Engineer: The target is a Knr4/Smi1-like domain-containing protein from Alphaproteobacteria, and the design is a 94-residue minibinder.

Target: MSLSRFVEKWTIPTYPPESVSEEDLGAAEEQLGVHFPEDYRQAVLDVGLPRPTIALLDAIVERELDLHDLHDFYSPKEIVEETLSWREIGMPDRLVAIASDGSGNKFCFNADQLGGDSAGMRAIWFFDHDFGTVDEVAPSFHAWIDALCDVEPWREEPS

Starting design: SKMKEEMAEYVEKFGLKAESLELREDESGAVAAFLKVSKVIDGKVKGRLSAVALKKKGRIIALKVSASPAMKQYLTPEQIQKIGNKLAELLLQQ

Folding the sequences together gives this model.
Amino acid sequence: MSLSRFVEKWTIPTYPPESVSEEDLGAAEEQLGVHFPEDYRQAVLDVGLPRPTIALLDAIVERELDLHDLHDFYSPKEIVEETLSWREIGMPDRLVAIASDGSGNKFCFNADQLGGDSAGMRAIWFFDHDFGTVDEVAPSFHAWIDALCDVEPWREEPS
Amino acid sequence: SKMKEEMAEYVEKFGLKAESLELREDESGAVAAFLKVSKVIDGKVKGRLSAVALKKKGRIIALKVSASPAMKQYLTPEQIQKIGNKLAELLLQQ
């Protein structure tokens, strides 16, 4: 639901969402030894991985919002590749990177929260590679995407 | 692309490798450039730098340059800013 709203608001039909298979998602979970949260799994399996234009970035910049932009959602293979490579150069081992901003900072799940039995929602964490900081930015994938969708697009001011 | 080649040549002057340069647009004609650069020693990445420039109506309206802590051992703040400014300059020429 939130991810479908994101597609409507921040993408164009020329660049539809990239499809995600359950097989590829399961392979990423196996390689990392985690279980992704159910809200995230359902969203990406149902909607795919949106490919936003820069309209969101533009709105964040123009309105001077205290909000991290979103550049790419990672495919299951990219989740594994980015997570492992960034752990080698300073990203904490508990973080699993699922998306990035335009500056190479990472939106992550905390792997310590991904091993439970509950069909739960898990917080989204932001790893800032410039400062080496980790901060929670939303209580769930759903809440994170809704926050991005609540941004008003930038338009020239009419009278 | 010529922009990627020029940027790669520029960052080589600082001992860096341009990993990627991506341009992304919207329907209004706004364009952003996304640069990723690495410091590579003996085939291993020792530091990273990213820069993002946003152009609207022929003007740069935002420029953000981020360097990992390790990269700051190889570049001064002035050199980091010069790399960002070069990206913005090349984007304006698009």
């Amino acid at each position: 639901m939130s991810l479908s709203r994101f597609v409507e608001k921040w993408t164009i039909p020329t660049y539809p969402p990239e499809s995600v298979s359950e097989e590829d998602l399961g392979a990423a979970e196996e390689q990392l030894g985690v279980h992704f949260p159910e809200d995230y799994r359902q969203a990406v399996l149902d909607v795919g991985l949106p490919r936003p234009t820069i309209a969101l970035l533009d709105a964040i910049v123009e309105r001077e919002l205290d909000l991290h932009d979103l550049h790419d959602f990672y495919s299951p293979k990219e989740i594994v590749e980015e997570t492992l490579s960034w752990r080698e150069i300073g990203m904490p081992d508990r973080l699993v990177a699922i998306a990035s901003d335009g500056s190479g900072n990472k939106f992550c799940f905390n792997a310590d929260q991904l091993g439970g039995d509950s069909a739960g929602m898990r917080a989204i964490w932001f790893f800032d590679h410039d400062f080496g900081t980790v901060d929670e930015v939303a209580p769930s994938f759903h809440a994170w995407i809704d926050a991005l969708c609540d941004v008003e697009p930038w338009r020239e001011e009419p009278s | 692309s010529k922009m990627k080649e020029e940027m790669a040549e520029y960052v080589e002057k600082f001992g860096l490798k341009a990993e990627s340069l991506e341009l992304r647009e919207d329907e209004s004609g706004a364009v952003a450039a996304f640069l990723k650069v690495s410091k590579v020693i003996d085939g291993k990445v020792k530091g990273r730098l990213s820069a993002v420039a946003l152009k609207k109506k022929g003007r740069i309206i935002a420029l953000k340059v981020s360097a990992s802590p390790a990269m700051k051992q190889y570049l001064t703040p002035e050199q980091i800013q010069k790399i960002g400014n070069k990206l913005a300059e090349l984007l304006l020429q698009q």

How does the binder sit?

Analyst: Every structure and outcome here is computed, and none is measured in an experiment. The binder lays a four-stranded sheet against the target. Its Ala32, Phe34, Leu54 and Ala62 cover a hydrophobic patch formed by target Ile54, Leu57 and Val61. Its Arg24, Lys56, Lys57 and Lys72 form salt bridges with acidic target residues.

Engineer: Binder Arg48, in the third strand, rests against target Trp86 and Ile89. What does R48I do?

Analyst: Predicted affinity rises, and this variant becomes the working design. Isoleucine touches the same two helix residues, and probably suits their nonpolar surface better than a long, charged side chain.

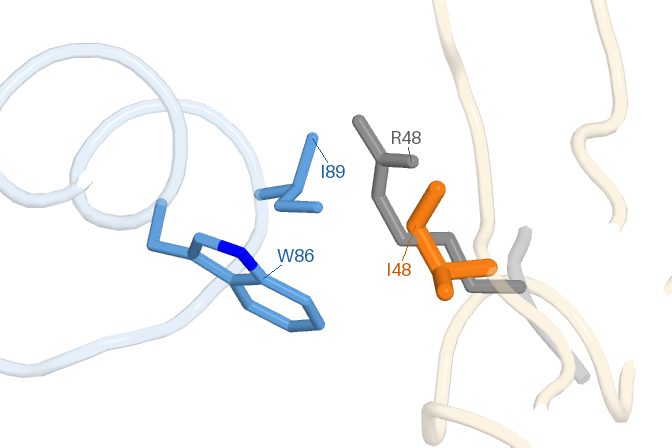
R48I beside target Trp86 and Ile89, with the old side chain gray, the new one orange and target residues blue. Throughout, dashed lines are the polar contacts of just the one model drawn; the text counts only contacts that most of the models share.

Engineer: And I48Y, replacing that isoleucine against target Trp86 and Ile89?

Analyst: The modelled interaction gets much weaker, so Ile48 stays. Tyrosine reaches both partners too, so contacts alone don't explain the drop. Its bulk or hydroxyl may fit poorly where a compact aliphatic group sits well.

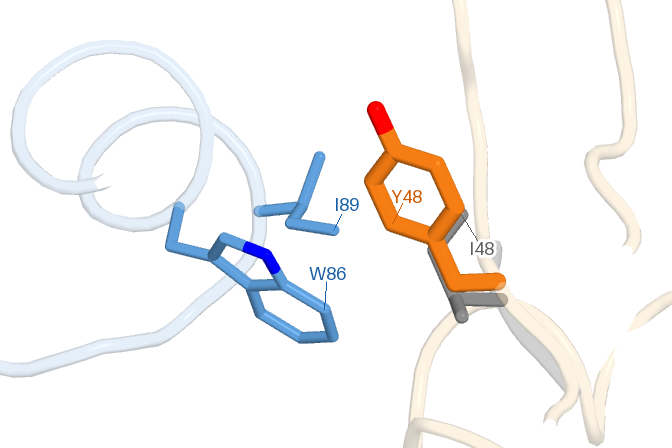
I48Y with target Trp86 and Ile89.

Engineer: Binder Ala30, in the second strand, grazes target Ile54. What about A30I?

Analyst: It is a far poorer predicted binder, with no reliable placement on the target. A branched side chain may lack room here, though there are no trustworthy contacts to confirm that.

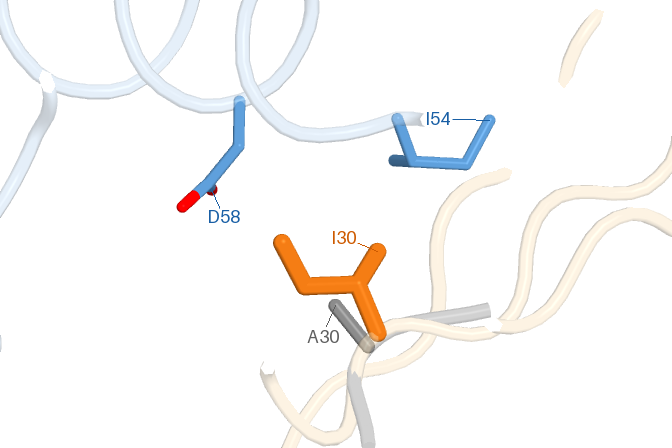
A30I with target Ile54 and Asp58.

Engineer: In the first strand, binder Glu22 hydrogen-bonds to target His71, near the similarly charged Asp72. How does E22Q fare?

Analyst: Predicted affinity falls sharply. Glutamine keeps the His71 bond and removes the charge repulsion. Elsewhere, binder Ala67 gains a backbone hydrogen bond to target Asp130, while binder Arg24 loses one to the backbone of target Pro52. Perhaps the glutamate helps position Arg24.

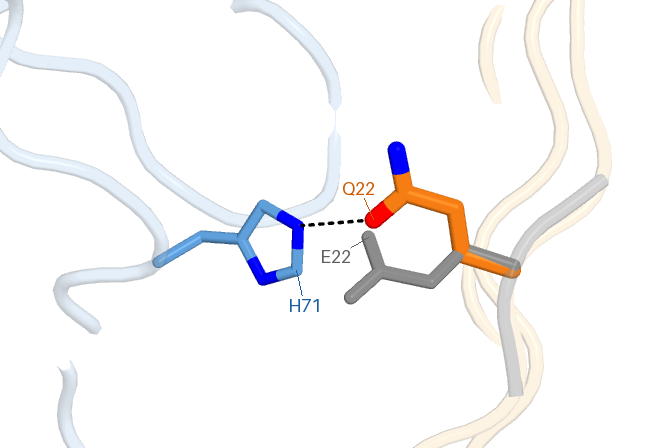
E22Q with target His71.

Engineer: Binder Ser50, in the third strand, lies against target Ser103 and hydrogen-bonds to its backbone. What follows from S50G?

Analyst: It is predicted to boost binding, and joins Ile48 in the working design. Glycine only brushes target Ser103 and His129, but binder Ile61 now meets target Val61, binder Lys64 pairs with target Asp101, and binder Ser66 hydrogen-bonds to target Ser103. Removing the side chain may let the sheet settle more closely against the target's loops.

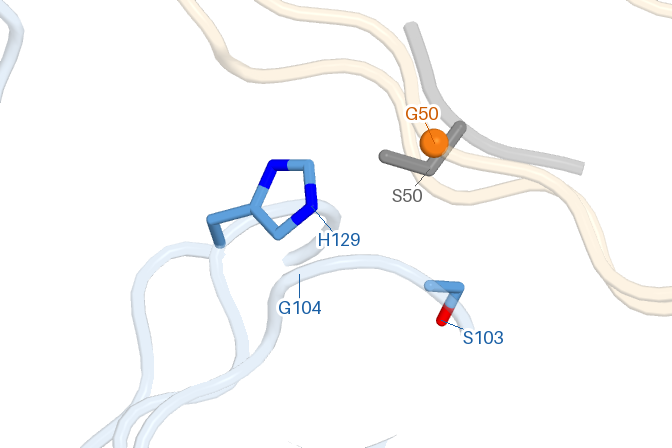
S50G with target Ser103, Gly104 and His129.

Engineer: What about E25F, where the binder's first-strand glutamate has only marginal contact with target Ile54?

Analyst: Predicted affinity is about level, and Glu25 stays. Phenylalanine makes a backbone-to-backbone hydrogen bond with target Ile54, which doesn't involve its ring.

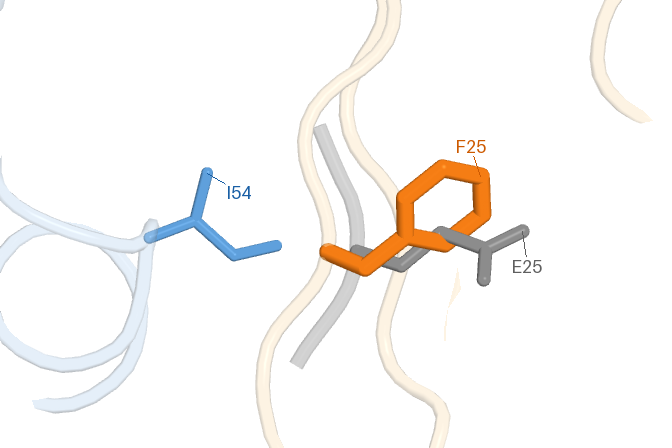
E25F with target Ile54.

Engineer: Lys72, in the binder's second helix, forms a salt bridge with target Asp130 and hydrogen-bonds to its backbone. What does K72R do?

Analyst: The modelled interaction holds steady, so lysine remains. Arginine keeps the salt bridge without the backbone bond, and binder Ser66 gains contact with Asp130. Either positive side chain seems to serve.

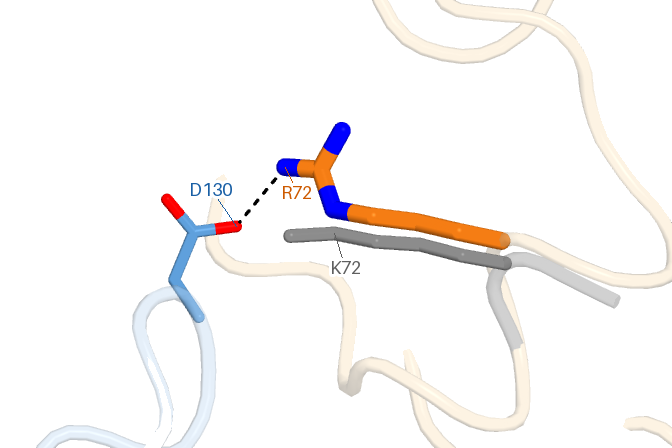
K72R with target Asp130.

Engineer: Binder Leu54, in the third strand, leans on target Val61. And L54F?

Analyst: Predicted binding hardly moves, and leucine is retained. The ring spans target Ile54, Leu57, Asp58 and Val61. However, binder Ala32 and Phe34 lose their packing against target Ile54, as does binder Ile61 against target Glu62. The gains and losses plausibly cancel.

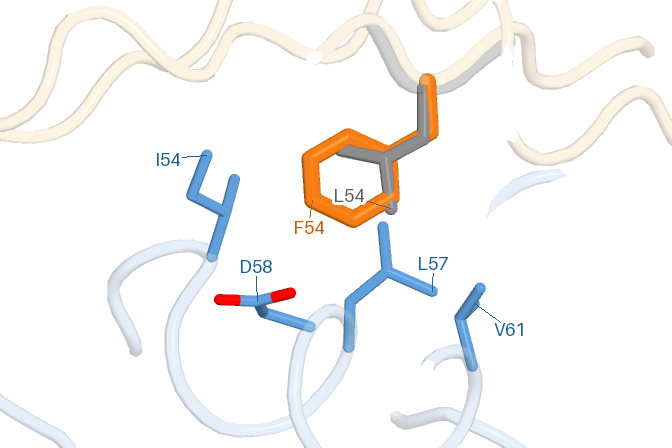
L54F with target Ile54, Leu57, Asp58 and Val61.

Engineer: Binder Val45, in the same strand, just reaches target Ile89. How does V45I compare?

Analyst: It is a comparable predicted binder and isn't adopted. Even with an extra carbon, the contact remains glancing.

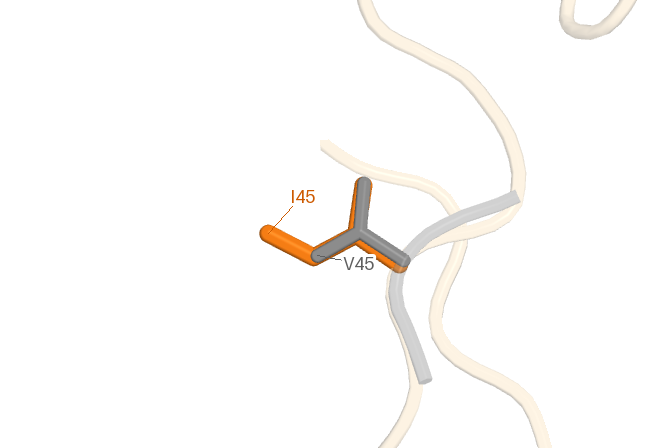
V45I, with no target residue near enough to draw.

Engineer: Gln93, in the binder's third helix, has no lasting contact with the target. What comes of Q93K?

Analyst: Predicted affinity is essentially unchanged, so glutamine stays. Lysine finds no stable partner either, presumably being too distant for its charge to matter.

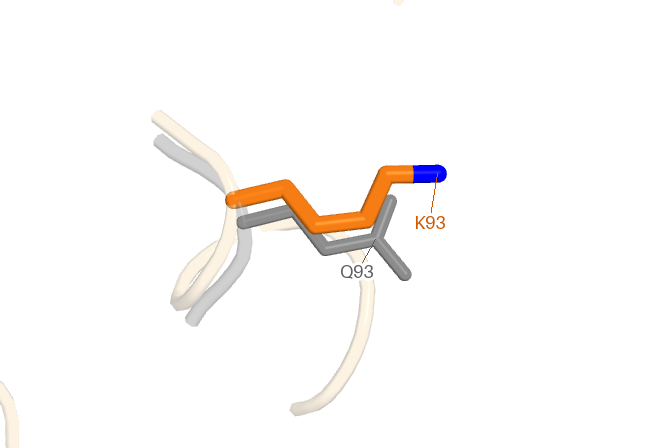
Q93K, with no target residue within drawing range.

Engineer: Binder Ile61, in the fourth strand, sits against target Val61 and Glu62. What about I61V?

Analyst: The modelled interaction is about as strong, and Ile61 remains. The shorter side chain only skims target Val61, suggesting that the lost packing contributes little.

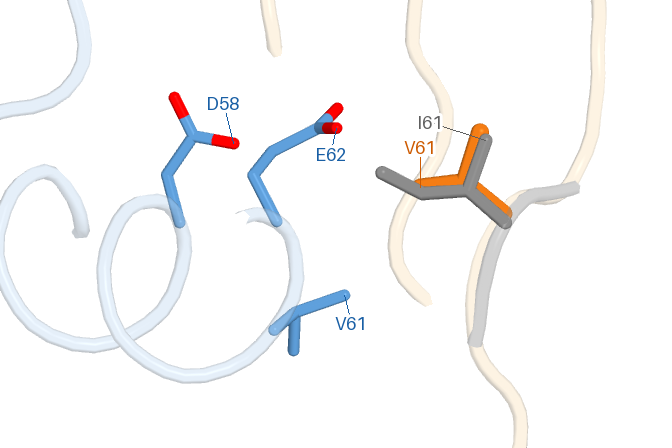
I61V with target Asp58, Val61 and Glu62.

Engineer: Back at binder Lys72, with its salt bridge and hydrogen bond to target Asp130, what does K72Y do?

Analyst: Predicted affinity decreases. Tyrosine hydrogen-bonds to Asp130 but cannot form the salt bridge. Hydrogen bonds also disappear between binder Ser66 and target Asn105, and between the backbone of binder Ala67 and Asp130. Since arginine is tolerated, positive charge probably helps anchor this region.

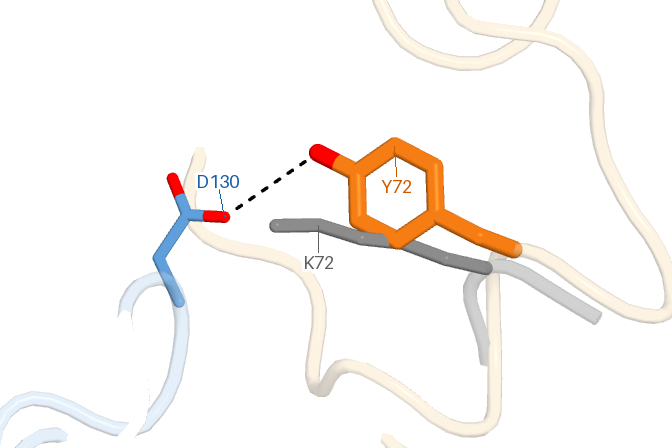
K72Y with target Asp130.

Engineer: Binder Ala51, in the third strand, lightly touches target Gly102 and Ser103. And A51S?

Analyst: It makes little difference to predicted binding and is left out. Serine touches the same pair just as lightly. Target Ser103 gains contact with binder Lys64 but loses its hydrogen bond to binder Ser66, possibly an even trade.

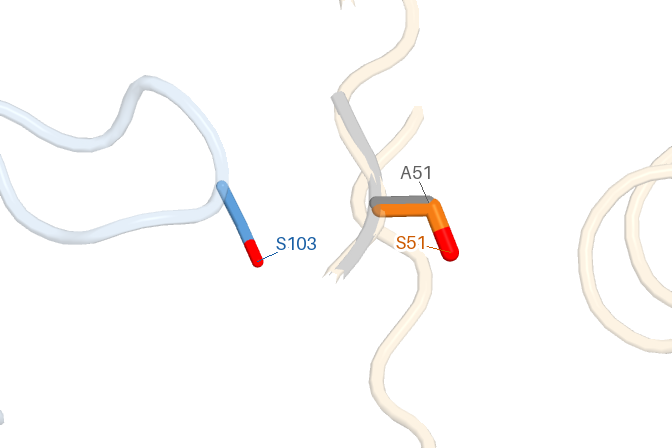
A51S with target Ser103.

Engineer: How about I61K, replacing the binder isoleucine that lies against target Val61 and Glu62?

Analyst: Predicted affinity stays similar, so the working design keeps isoleucine. Lysine preserves both contacts and adds a salt bridge to Glu62. That may be worth little because binder Lys56 already pairs with this glutamate.

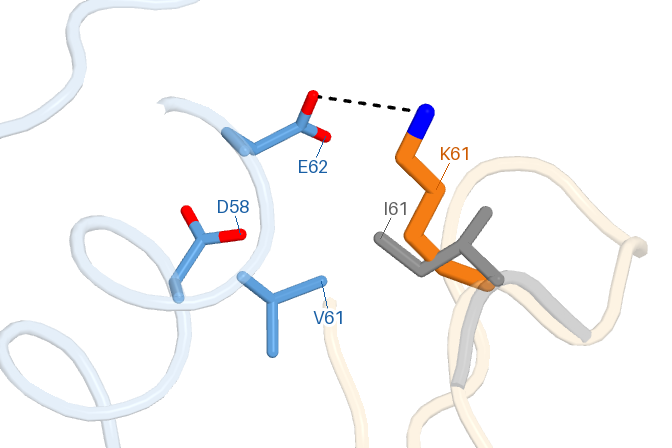
I61K with target Asp58, Val61 and Glu62.

Engineer: Ser28, in a binder loop, has no consistent target partner. What happens with S28N?

Analyst: The modelled interaction is much the same, and serine stays. Asparagine reaches target Glu156, but this contact between loops appears to add little.

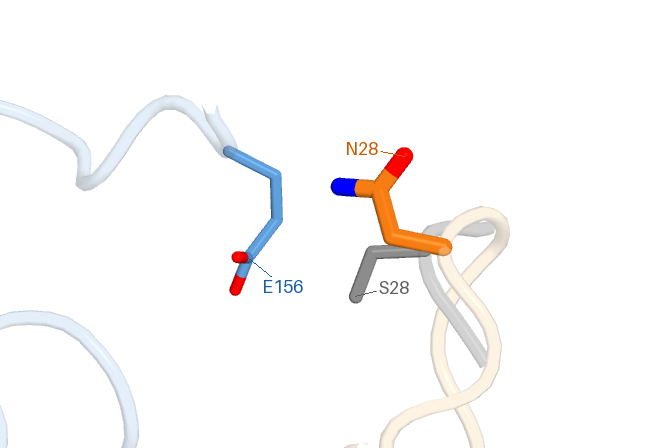
S28N with target Glu156.

Engineer: Binder Phe34, in the second strand, contacts target Ile54, Leu57, His71 and Gly102. What does F34Q do?

Analyst: The replacement is predicted to diminish binding. Glutamine still meets His71 and Gly102, and hydrogen-bonds to the latter's backbone, but gives up Ile54 and Leu57. Binder Glu22 also loses its bond to His71, and binder Val52 its contact with target Ser103. A new polar bond apparently cannot make up for the ring's hydrophobic coverage.

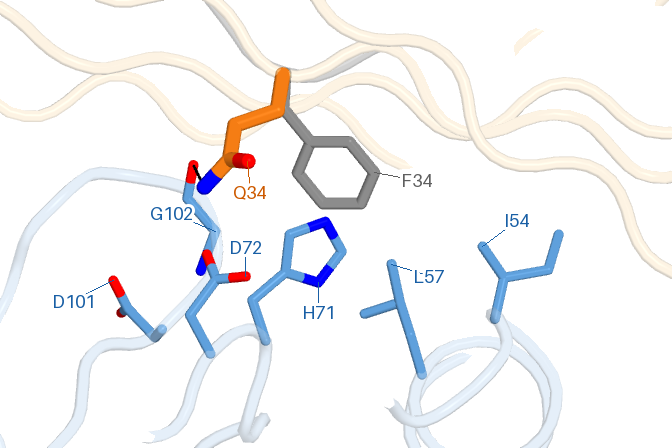
F34Q with target Ile54, Leu57, His71 and Gly102 among the surrounding residues.

Engineer: Binder Val31, also in the second strand, makes faint contact with target Ile54. How does V31L fare?

Analyst: Predicted affinity shows no real change, and valine remains. Leucine's contact is equally faint, so its extra size seems to go unused.

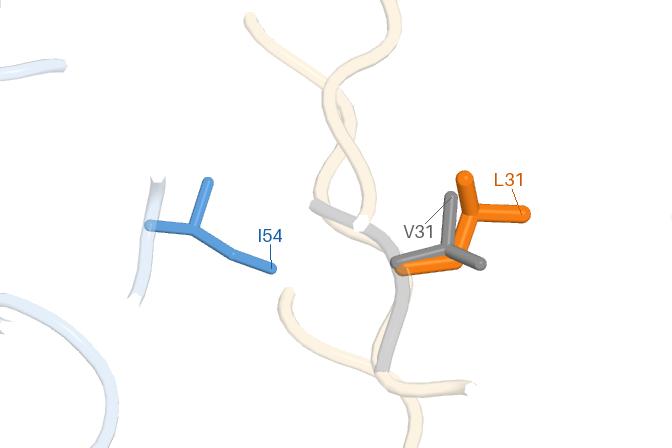
V31L with target Ile54.

Engineer: Which design comes out best overall?

Analyst: R48I+S50G, a far better predicted binder than the starting design, with a confidently modelled interface.

Final design: SKMKEEMAEYVEKFGLKAESLELREDESGAVAAFLKVSKVIDGKVKGILGAVALKKKGRIIALKVSASPAMKQYLTPEQIQKIGNKLAELLLQQ

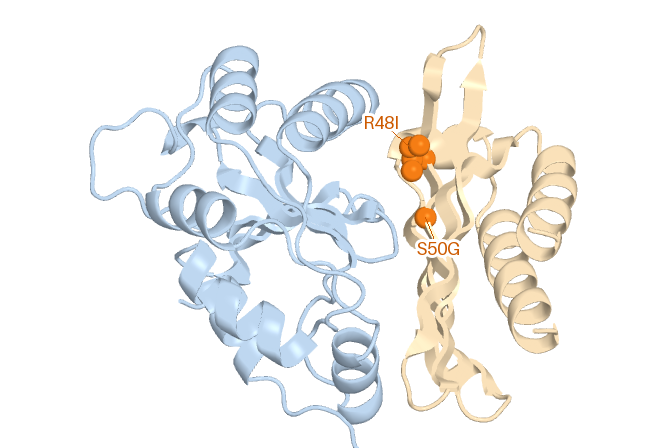
The final complex, with the target pale blue, the binder pale orange and the R48I+S50G positions as orange spheres.

Engineer: What does this target want from a binder?

Analyst: The predictions favor a close-fitting sheet with nonpolar contacts supported by charge pairs. On the binder, that means compact, aliphatic Ile48 against target Trp86 and Ile89, glycine at position 50 beside the target's Ser103 loop, and aromatic Phe34 over target Ile54 and Leu57. They also favor keeping binder Glu22 at target His71, and lysine or arginine at binder position 72 for target Asp130. Binder Arg24, Lys56, Lys57 and Lys64 supply further salt bridges, though no variant tests them directly.

The binder replacements to avoid, on these predictions, are tyrosine at 48 or 72, isoleucine at 30, and glutamine at 22 or 34. Extra contacts alone, as at 28, 54 and 61, bring no clear gain in predicted affinity.